A histidine on the extended N-terminal strand of a bacterial head decoration protein lay at the centre of this site, where a strand and a helix of a 68-residue minibinder both reached it. Every structure and every effect on binding described here was computed, and none was measured in an experiment.

Target sequence: MTSKETFTHYQPLGNSDPAHTATAPGGLSAKAPAMTPLMLDTSSRKLVAWDGTTDGAAVGILAVAADQTSTTLTFYKSGTFRYEDVLWPEAASDETKKRTAFAGTAISIV

Starting binder sequence: SMTMRFARLFRRQLIRLLGEPARPEVEAEQDGNRWTITVYINTEGYTEEDLRIDKHAIADQVLAELRQ

A model of the two together, with the target as the first chain:
Amino acid sequence: MTSKETFTHYQPLGNSDPAHTATAPGGLSAKAPAMTPLMLDTSSRKLVAWDGTTDGAAVGILAVAADQTSTTLTFYKSGTFRYEDVLWPEAASDETKKRTAFAGTAISIV
Amino acid sequence: SMTMRFARLFRRQLIRLLGEPARPEVEAEQDGNRWTITVYINTEGYTEEDLRIDKHAIADQVLAELRQ
């Protein structure tokens, strides 16, 4: 018997600005879904979830779900992303700060 | 084309997860940021648990590879 399934997947790219990915060492302390904002842990020099409170620390967006066993993370280093598609940490309550979290990077929030 | 590469990579992931007997086929269309993916799988010999695949995780992996 052949099963047929059709589903929709949303790629979080605004306009025609292409998103590009890279890999880097991962230091996640827990499971994180795709679309989690990332920051660089200054001590270990590994990518971790953005804490939501350190201004200017957000440097990427997780492209593929990962966890504490993931020694490398695949993340978006560029692109335009819709605010509602990003999985902001609970500690980040200020919408203006979230919309500007990636200022100075190749990532834009719209 | 980007949609043909998407479909080929997605199919490859299905073969990796299920094996050749599943004979998966994949069709993909893109409209801006929205992808519509159709998957055909031969389910003969597979349990419901075997076929419980996180297709959105596969799509994330494929898109990441396309964007390298």

That histidine was His9. In the starting model, the binder's second strand and its flanking loops ran antiparallel to the target strand, with binder Asn33, Trp35, Ile37, Val39, Ile41 and Thr43 making backbone hydrogen bonds to target Gln11, His9, Phe7, Glu5, Ser3 and Met1, respectively. The binder's second helix covered target Glu5, Phe7, His9 and Gln11 and continued toward Thr21. Each variant was made from the current lead, initially the starting design, and compared with it.

Gln61→Tyr, in the binder's second helix, gave a predicted binder of about the same quality. The glutamine had rested against target Val64, whereas the tyrosine found no lasting partner, and binder Arg67 lost its backbone pairing with target Thr21. These contacts seemed to contribute little, and the change was not kept.

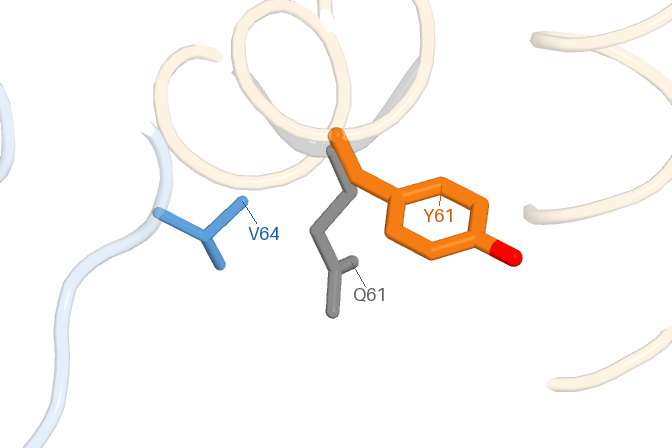
Gln61→Tyr beside target Val64, with the old side chain in gray, the new one in orange and the target in blue. These views use one predicted model apiece and draw its polar contacts as dashes; some don't hold up in repeat predictions, and the text doesn't count them.

Asn33→Gln, in the loop before the binder's second strand, made no real difference to predicted binding. Glutamine preserved the backbone pairing with target Gln11, the contact with Gln11 and Leu13, and the hydrogen bond to the Leu13 backbone. A longer amide apparently did the same job, and asparagine stayed.

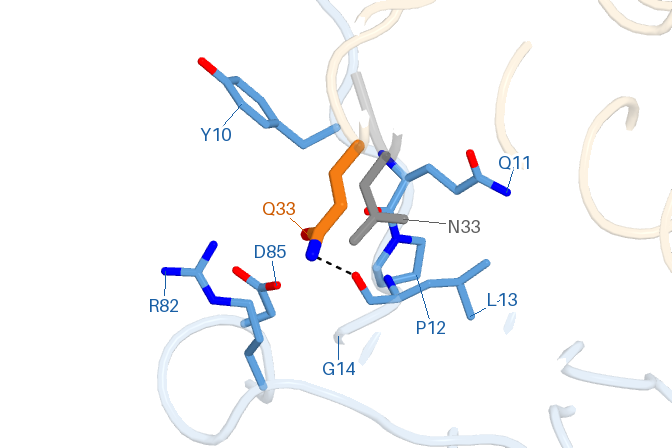
Asn33→Gln with target Tyr10, Gln11, Pro12, Leu13 and Gly14.

With Gln68→Asn at its C-terminus, the design was neither a better nor a poorer predicted binder. A faint contact with target Thr21 disappeared, as did the contacts of binder Gln61 with target Val64, binder Ala64 with target Thr21, and binder Arg67 with target Ala19. This edge of the interface appeared able to loosen at little cost. The current lead stood.

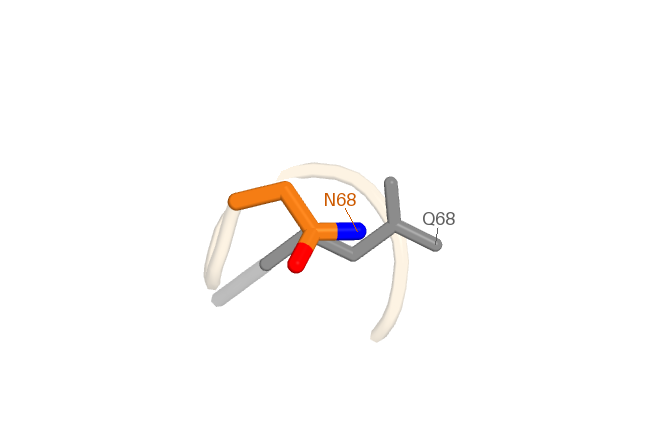
Gln68→Asn, with the old binder laid onto the new pose and no target residue near enough to draw.

Ala59→Met, in the second helix, produced a poorer predicted binder and was dropped. Alanine had sat directly against target His9, and with methionine the complex could not be modelled reliably. The likely explanation is that the helix passed too close to the histidine ring to leave room for a long side chain.

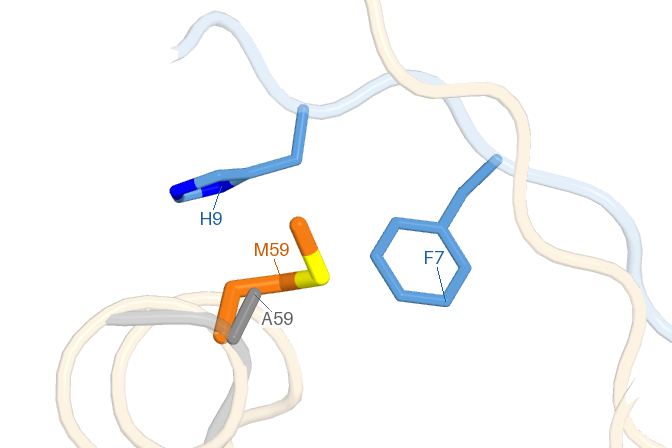
Ala59→Met laid onto the earlier design's pose, with target Phe7 and His9.

Asp50→Glu, in the loop before the second helix, left predicted binding about where it was. Neither acid held a contact with the target, so lengthening the side chain while keeping its charge offered no obvious advantage. Binder Gln61 again parted from target Val64 without evident cost, and the change was set aside.

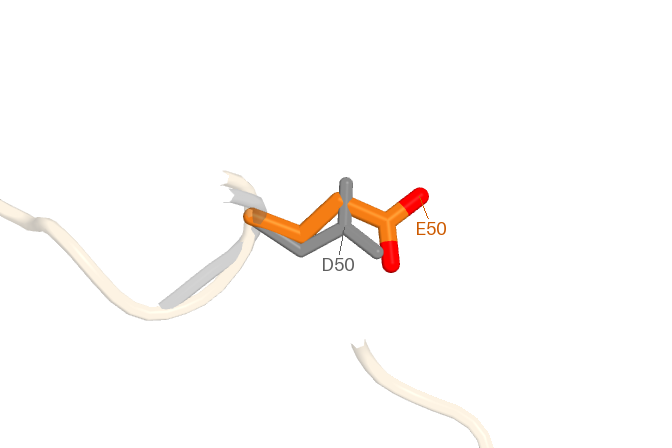
Asp50→Glu, with the old binder superimposed on the new pose and no target residue close enough to show.

Met4→Arg, in the binder's first helix, yielded a comparable predicted binder and was not adopted. Neither side chain engaged the target steadily, so the new positive charge had no partner there. Elsewhere, binder Arg67 lost a backbone hydrogen bond to target His20, another sign that this end of the second helix had dispensable contacts.

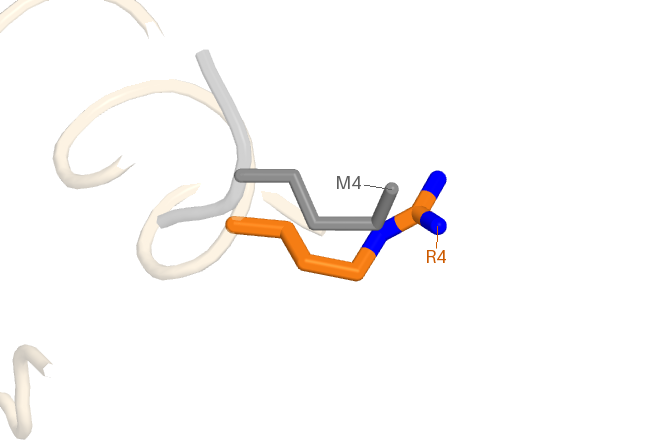
Met4→Arg, with no target residue within drawing distance.

Ile37→Met, in the middle of the second strand, made the design a poorer predicted binder. Isoleucine had both paired with the backbone of target Phe7 and pressed against that residue, while the variant had no dependable placement on the target. Methionine is also hydrophobic, so the compact, branched shape of isoleucine, which favors strands, may have been what mattered. Isoleucine was retained.

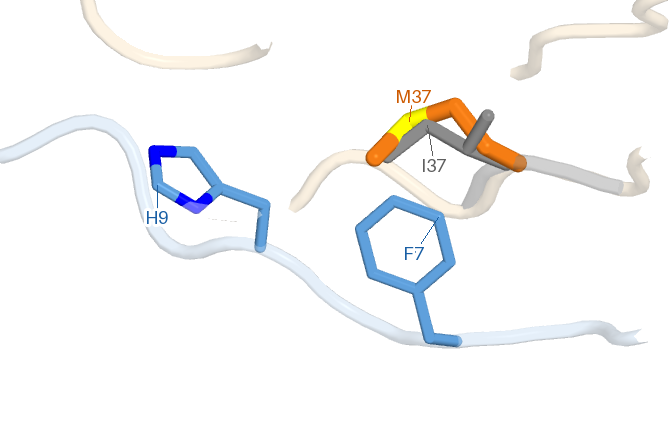
Ile37→Met placed on the earlier design's pose, next to target Phe7 and His9.

Leu63→Phe, in the second helix, gave a better predicted binder and became the current lead. Leucine had reached only target Gln11, but phenylalanine lay against both Gln11 and His9. These side chains project from the same face of the target strand, and a broad, flat ring probably covered the space between them more fully. Phe63 was carried forward.

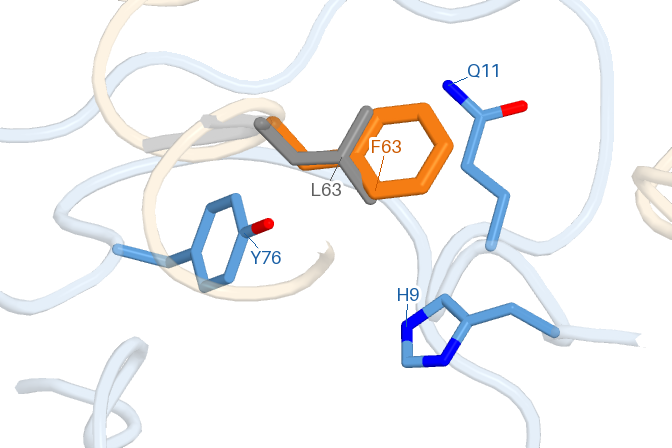
Leu63→Phe among target His9, Gln11 and Tyr76.

After Thr38→Asp, in the second strand, predicted binding was level with that of the current lead. Like threonine, aspartate leaned on target Lys4 and hydrogen-bonded to Thr6. An acid beside a lysine might suggest a salt bridge, but none appeared in the model, and threonine stayed.

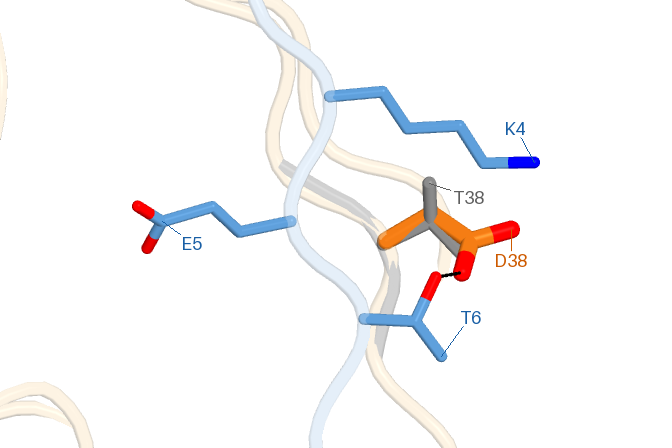
Thr38→Asp opposite target Lys4, Glu5 and Thr6.

Ile37→Ser, in the same strand, resulted in a poorer predicted binder and was discarded. Serine kept the backbone pairing and contact with target Phe7 and added a hydrogen bond to target His9. Binder Phe6 and Trp35 gained contact with His9, but binder His56 let go of it and bonded to the backbone of target Thr8, while binder Asn33 lost its bond to target Leu13. The new polar contact probably could not repay the rearrangement and the loss of hydrophobic bulk. Together with methionine, serine suggested that this position needed both nonpolar character and a particular shape.

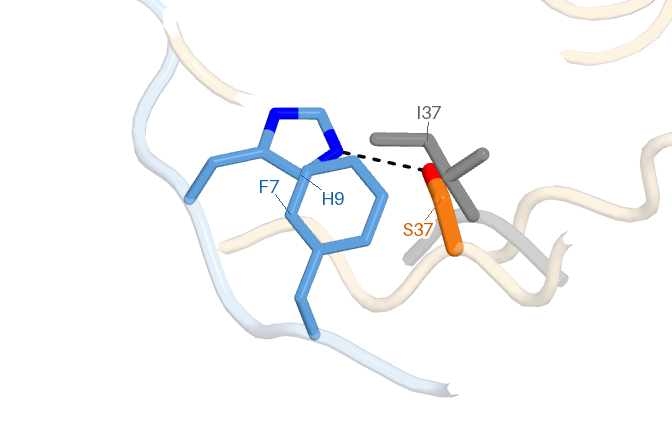
Ile37→Ser with target Phe7 and His9.

Glu44→Tyr, in the loop after the second strand, was about neutral for predicted binding. Both residues only grazed target Met1, so the ring found little surface to cover. Binder Asn33 picked up a hydrogen bond to the backbone of target Gln11, but the current lead was unchanged.

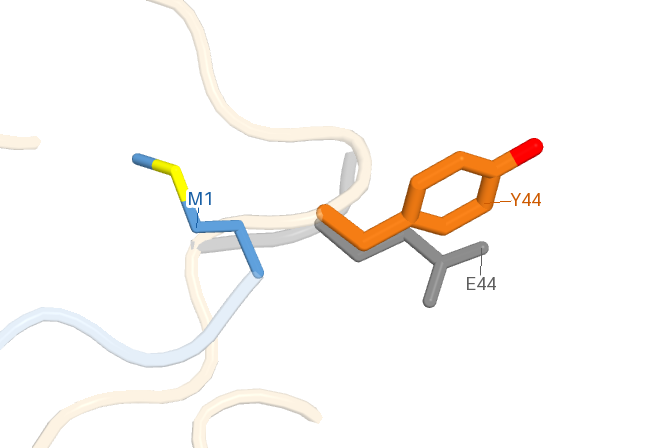
Glu44→Tyr near target Met1.

Ala64→Glu, in the second helix, made a far poorer predicted binder and was rejected. The alanine backbone had hydrogen-bonded to target Thr21, and no trustworthy arrangement of the complex emerged with glutamate. Since glutamate has the same backbone, its side chain was the likely cause, perhaps forcing bulk and charge into a place where the helix ran close to the target.

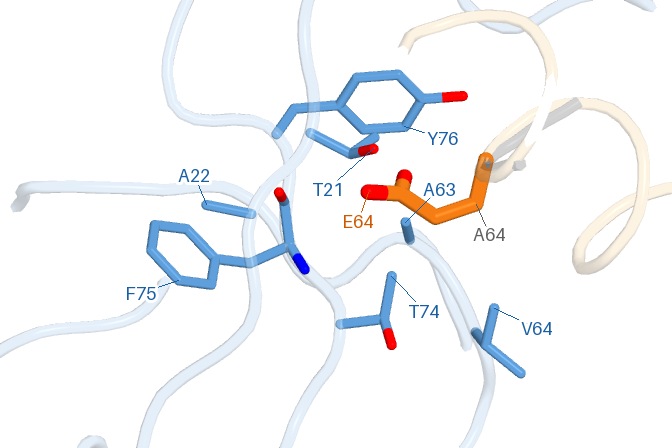
Ala64→Glu laid onto the earlier design's pose, with target residues including Thr21, Val64, Thr74 and Tyr76.

The Phe63→His variant was a much poorer predicted binder than the current lead. Phenylalanine had spanned target His9 and Gln11, whereas histidine left the binder's position uncertain. Histidine is aromatic too, but smaller and far more polar. Because leucine had also supported a defined complex, the position seemed to need a hydrophobic surface first and to benefit from a broad one second. Phe63 remained.

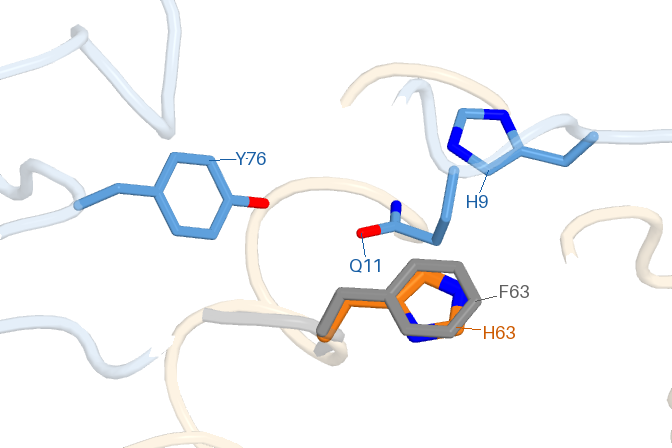
Phe63→His with target His9, Gln11 and Tyr76.

Asn33→Asp, in the loop before the second strand, led to a poorer predicted binder and was not kept. Backbone pairing with target Gln11 survived and aspartate rested against that residue, but the hydrogen bond to the target backbone moved from Leu13 to Gly14. Asparagine and glutamine can donate a side-chain hydrogen bond, whereas charged aspartate can only accept one, which may explain why the amides suited this loop better.

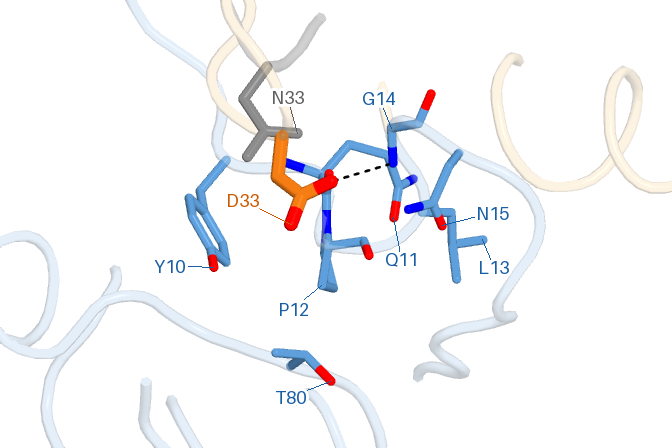
Asn33→Asp alongside target Tyr10 through Asn15 and Thr80.

Glu44→His gave an essentially equivalent predicted binder, so glutamate stayed. Like tyrosine at this loop position, histidine merely brushed target Met1, and binder Asn33 again gained a bond to the backbone of target Gln11. The position appeared largely indifferent to these very different side chains.

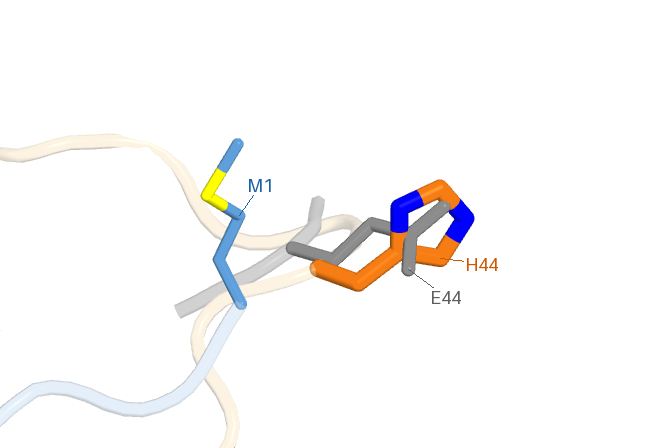
Glu44→His beside target Met1.

Arg34→Phe, in the second strand, produced a far better predicted binder and became the current lead. Arginine had lain against target Thr8 and Tyr10, on the face of the strand opposite His9. Phenylalanine kept those contacts and also reached target Met35 and Asp85, plausibly because a rigid, nonpolar ring filled this patch better than a flexible, charged chain. Binder Asn33 gained contact with target Pro12. The improvement came even though binder Ala64 and Arg67 lost their hydrogen bonds to target Thr21, and Arg67 left target Ala19.

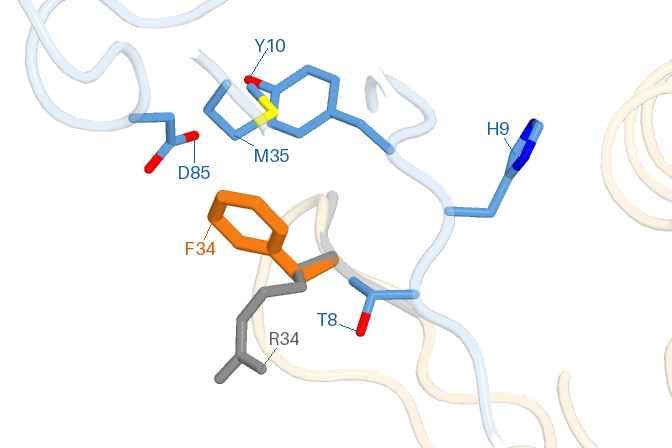
Arg34→Phe with target Thr8, His9, Tyr10, Met35 and Asp85, the old binder laid onto the new pose.

With Met2→Leu, in its first helix, the design became a poorer predicted binder, and methionine was kept. Neither residue made a persistent contact with the target, so the contacts did not explain this result.

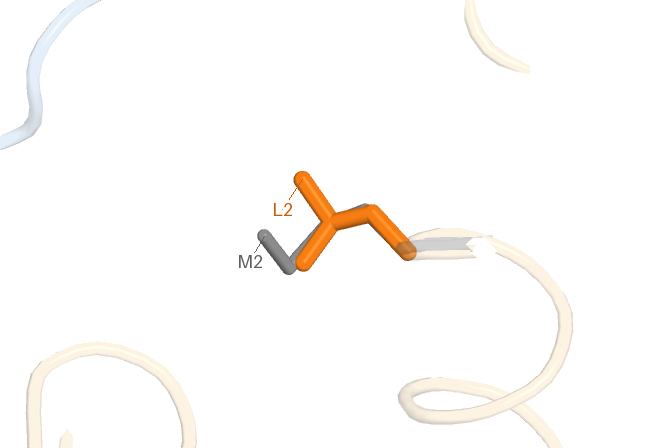
Met2→Leu, with no target residue close enough to draw.

Thr43→Lys, just beyond the second strand, left predicted binding much the same and was not carried forward. Lysine kept the backbone pairing with target Met1, lost threonine's additional hydrogen bond to that backbone, and touched target Ser3. Binder Tyr40 gained contact with target Thr2, and binder Ile41 gained a backbone hydrogen bond to Ser3. The gains and the loss may simply have balanced.

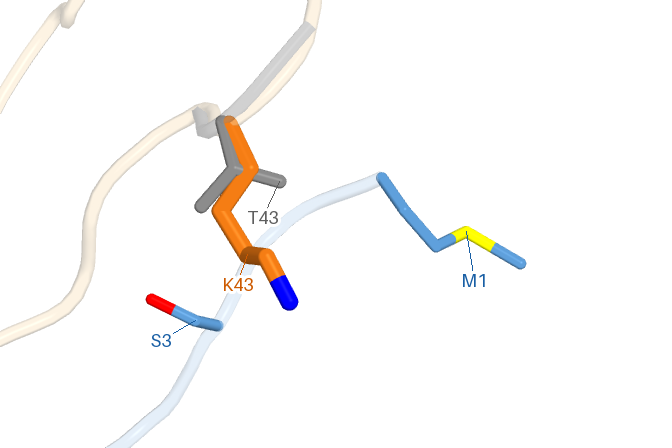
Thr43→Lys with target Met1 and Ser3, the old binder superimposed on the new pose.

The best design overall carried Arg34→Phe + Leu63→Phe. It was a far better predicted binder than the starting design, and its interface was modelled with confidence.

Final binder sequence: SMTMRFARLFRRQLIRLLGEPARPEVEAEQDGNFWTITVYINTEGYTEEDLRIDKHAIADQVFAELRQ

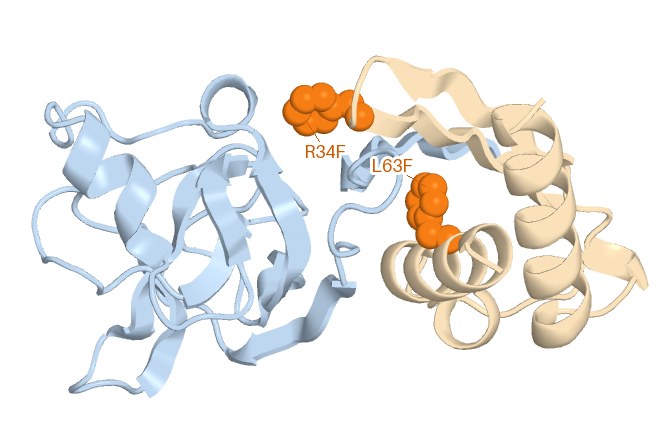
The whole final complex, with the target in pale blue, the binder in pale orange, and binder Phe34 and Phe63 as orange spheres.

For this target, the predictions favored a binder that paired its backbone with the stretch from Met1 to Gln11 and covered both faces of that strand. On one face, they favored an aromatic ring at binder position 34, against target Thr8, Tyr10, Met35 and Asp85. On the other, they favored a broad hydrophobic ring at 63 over target His9 and Gln11, a branched hydrophobic residue at 37 against target Phe7, and a small residue at 59 beside His9. Alanine was preferred at binder position 64, and a neutral amide at 33.

Polar contacts surrounded this core in the final model, although their side chains were never varied: binder Lys55 formed a salt bridge with target Glu5, binder His56 and Asp60 hydrogen-bonded to target His9, and binder Arg67 bonded to target Gln11 and the loop beyond it. The changes tried at binder positions 4, 38, 43, 44, 50, 61 and 68 offered little. The predictions argued against a long side chain at 59, an acid at 33 or 64, a polar ring at 63, a flexible or small polar residue at 37 and, for no visible reason, leucine at 2.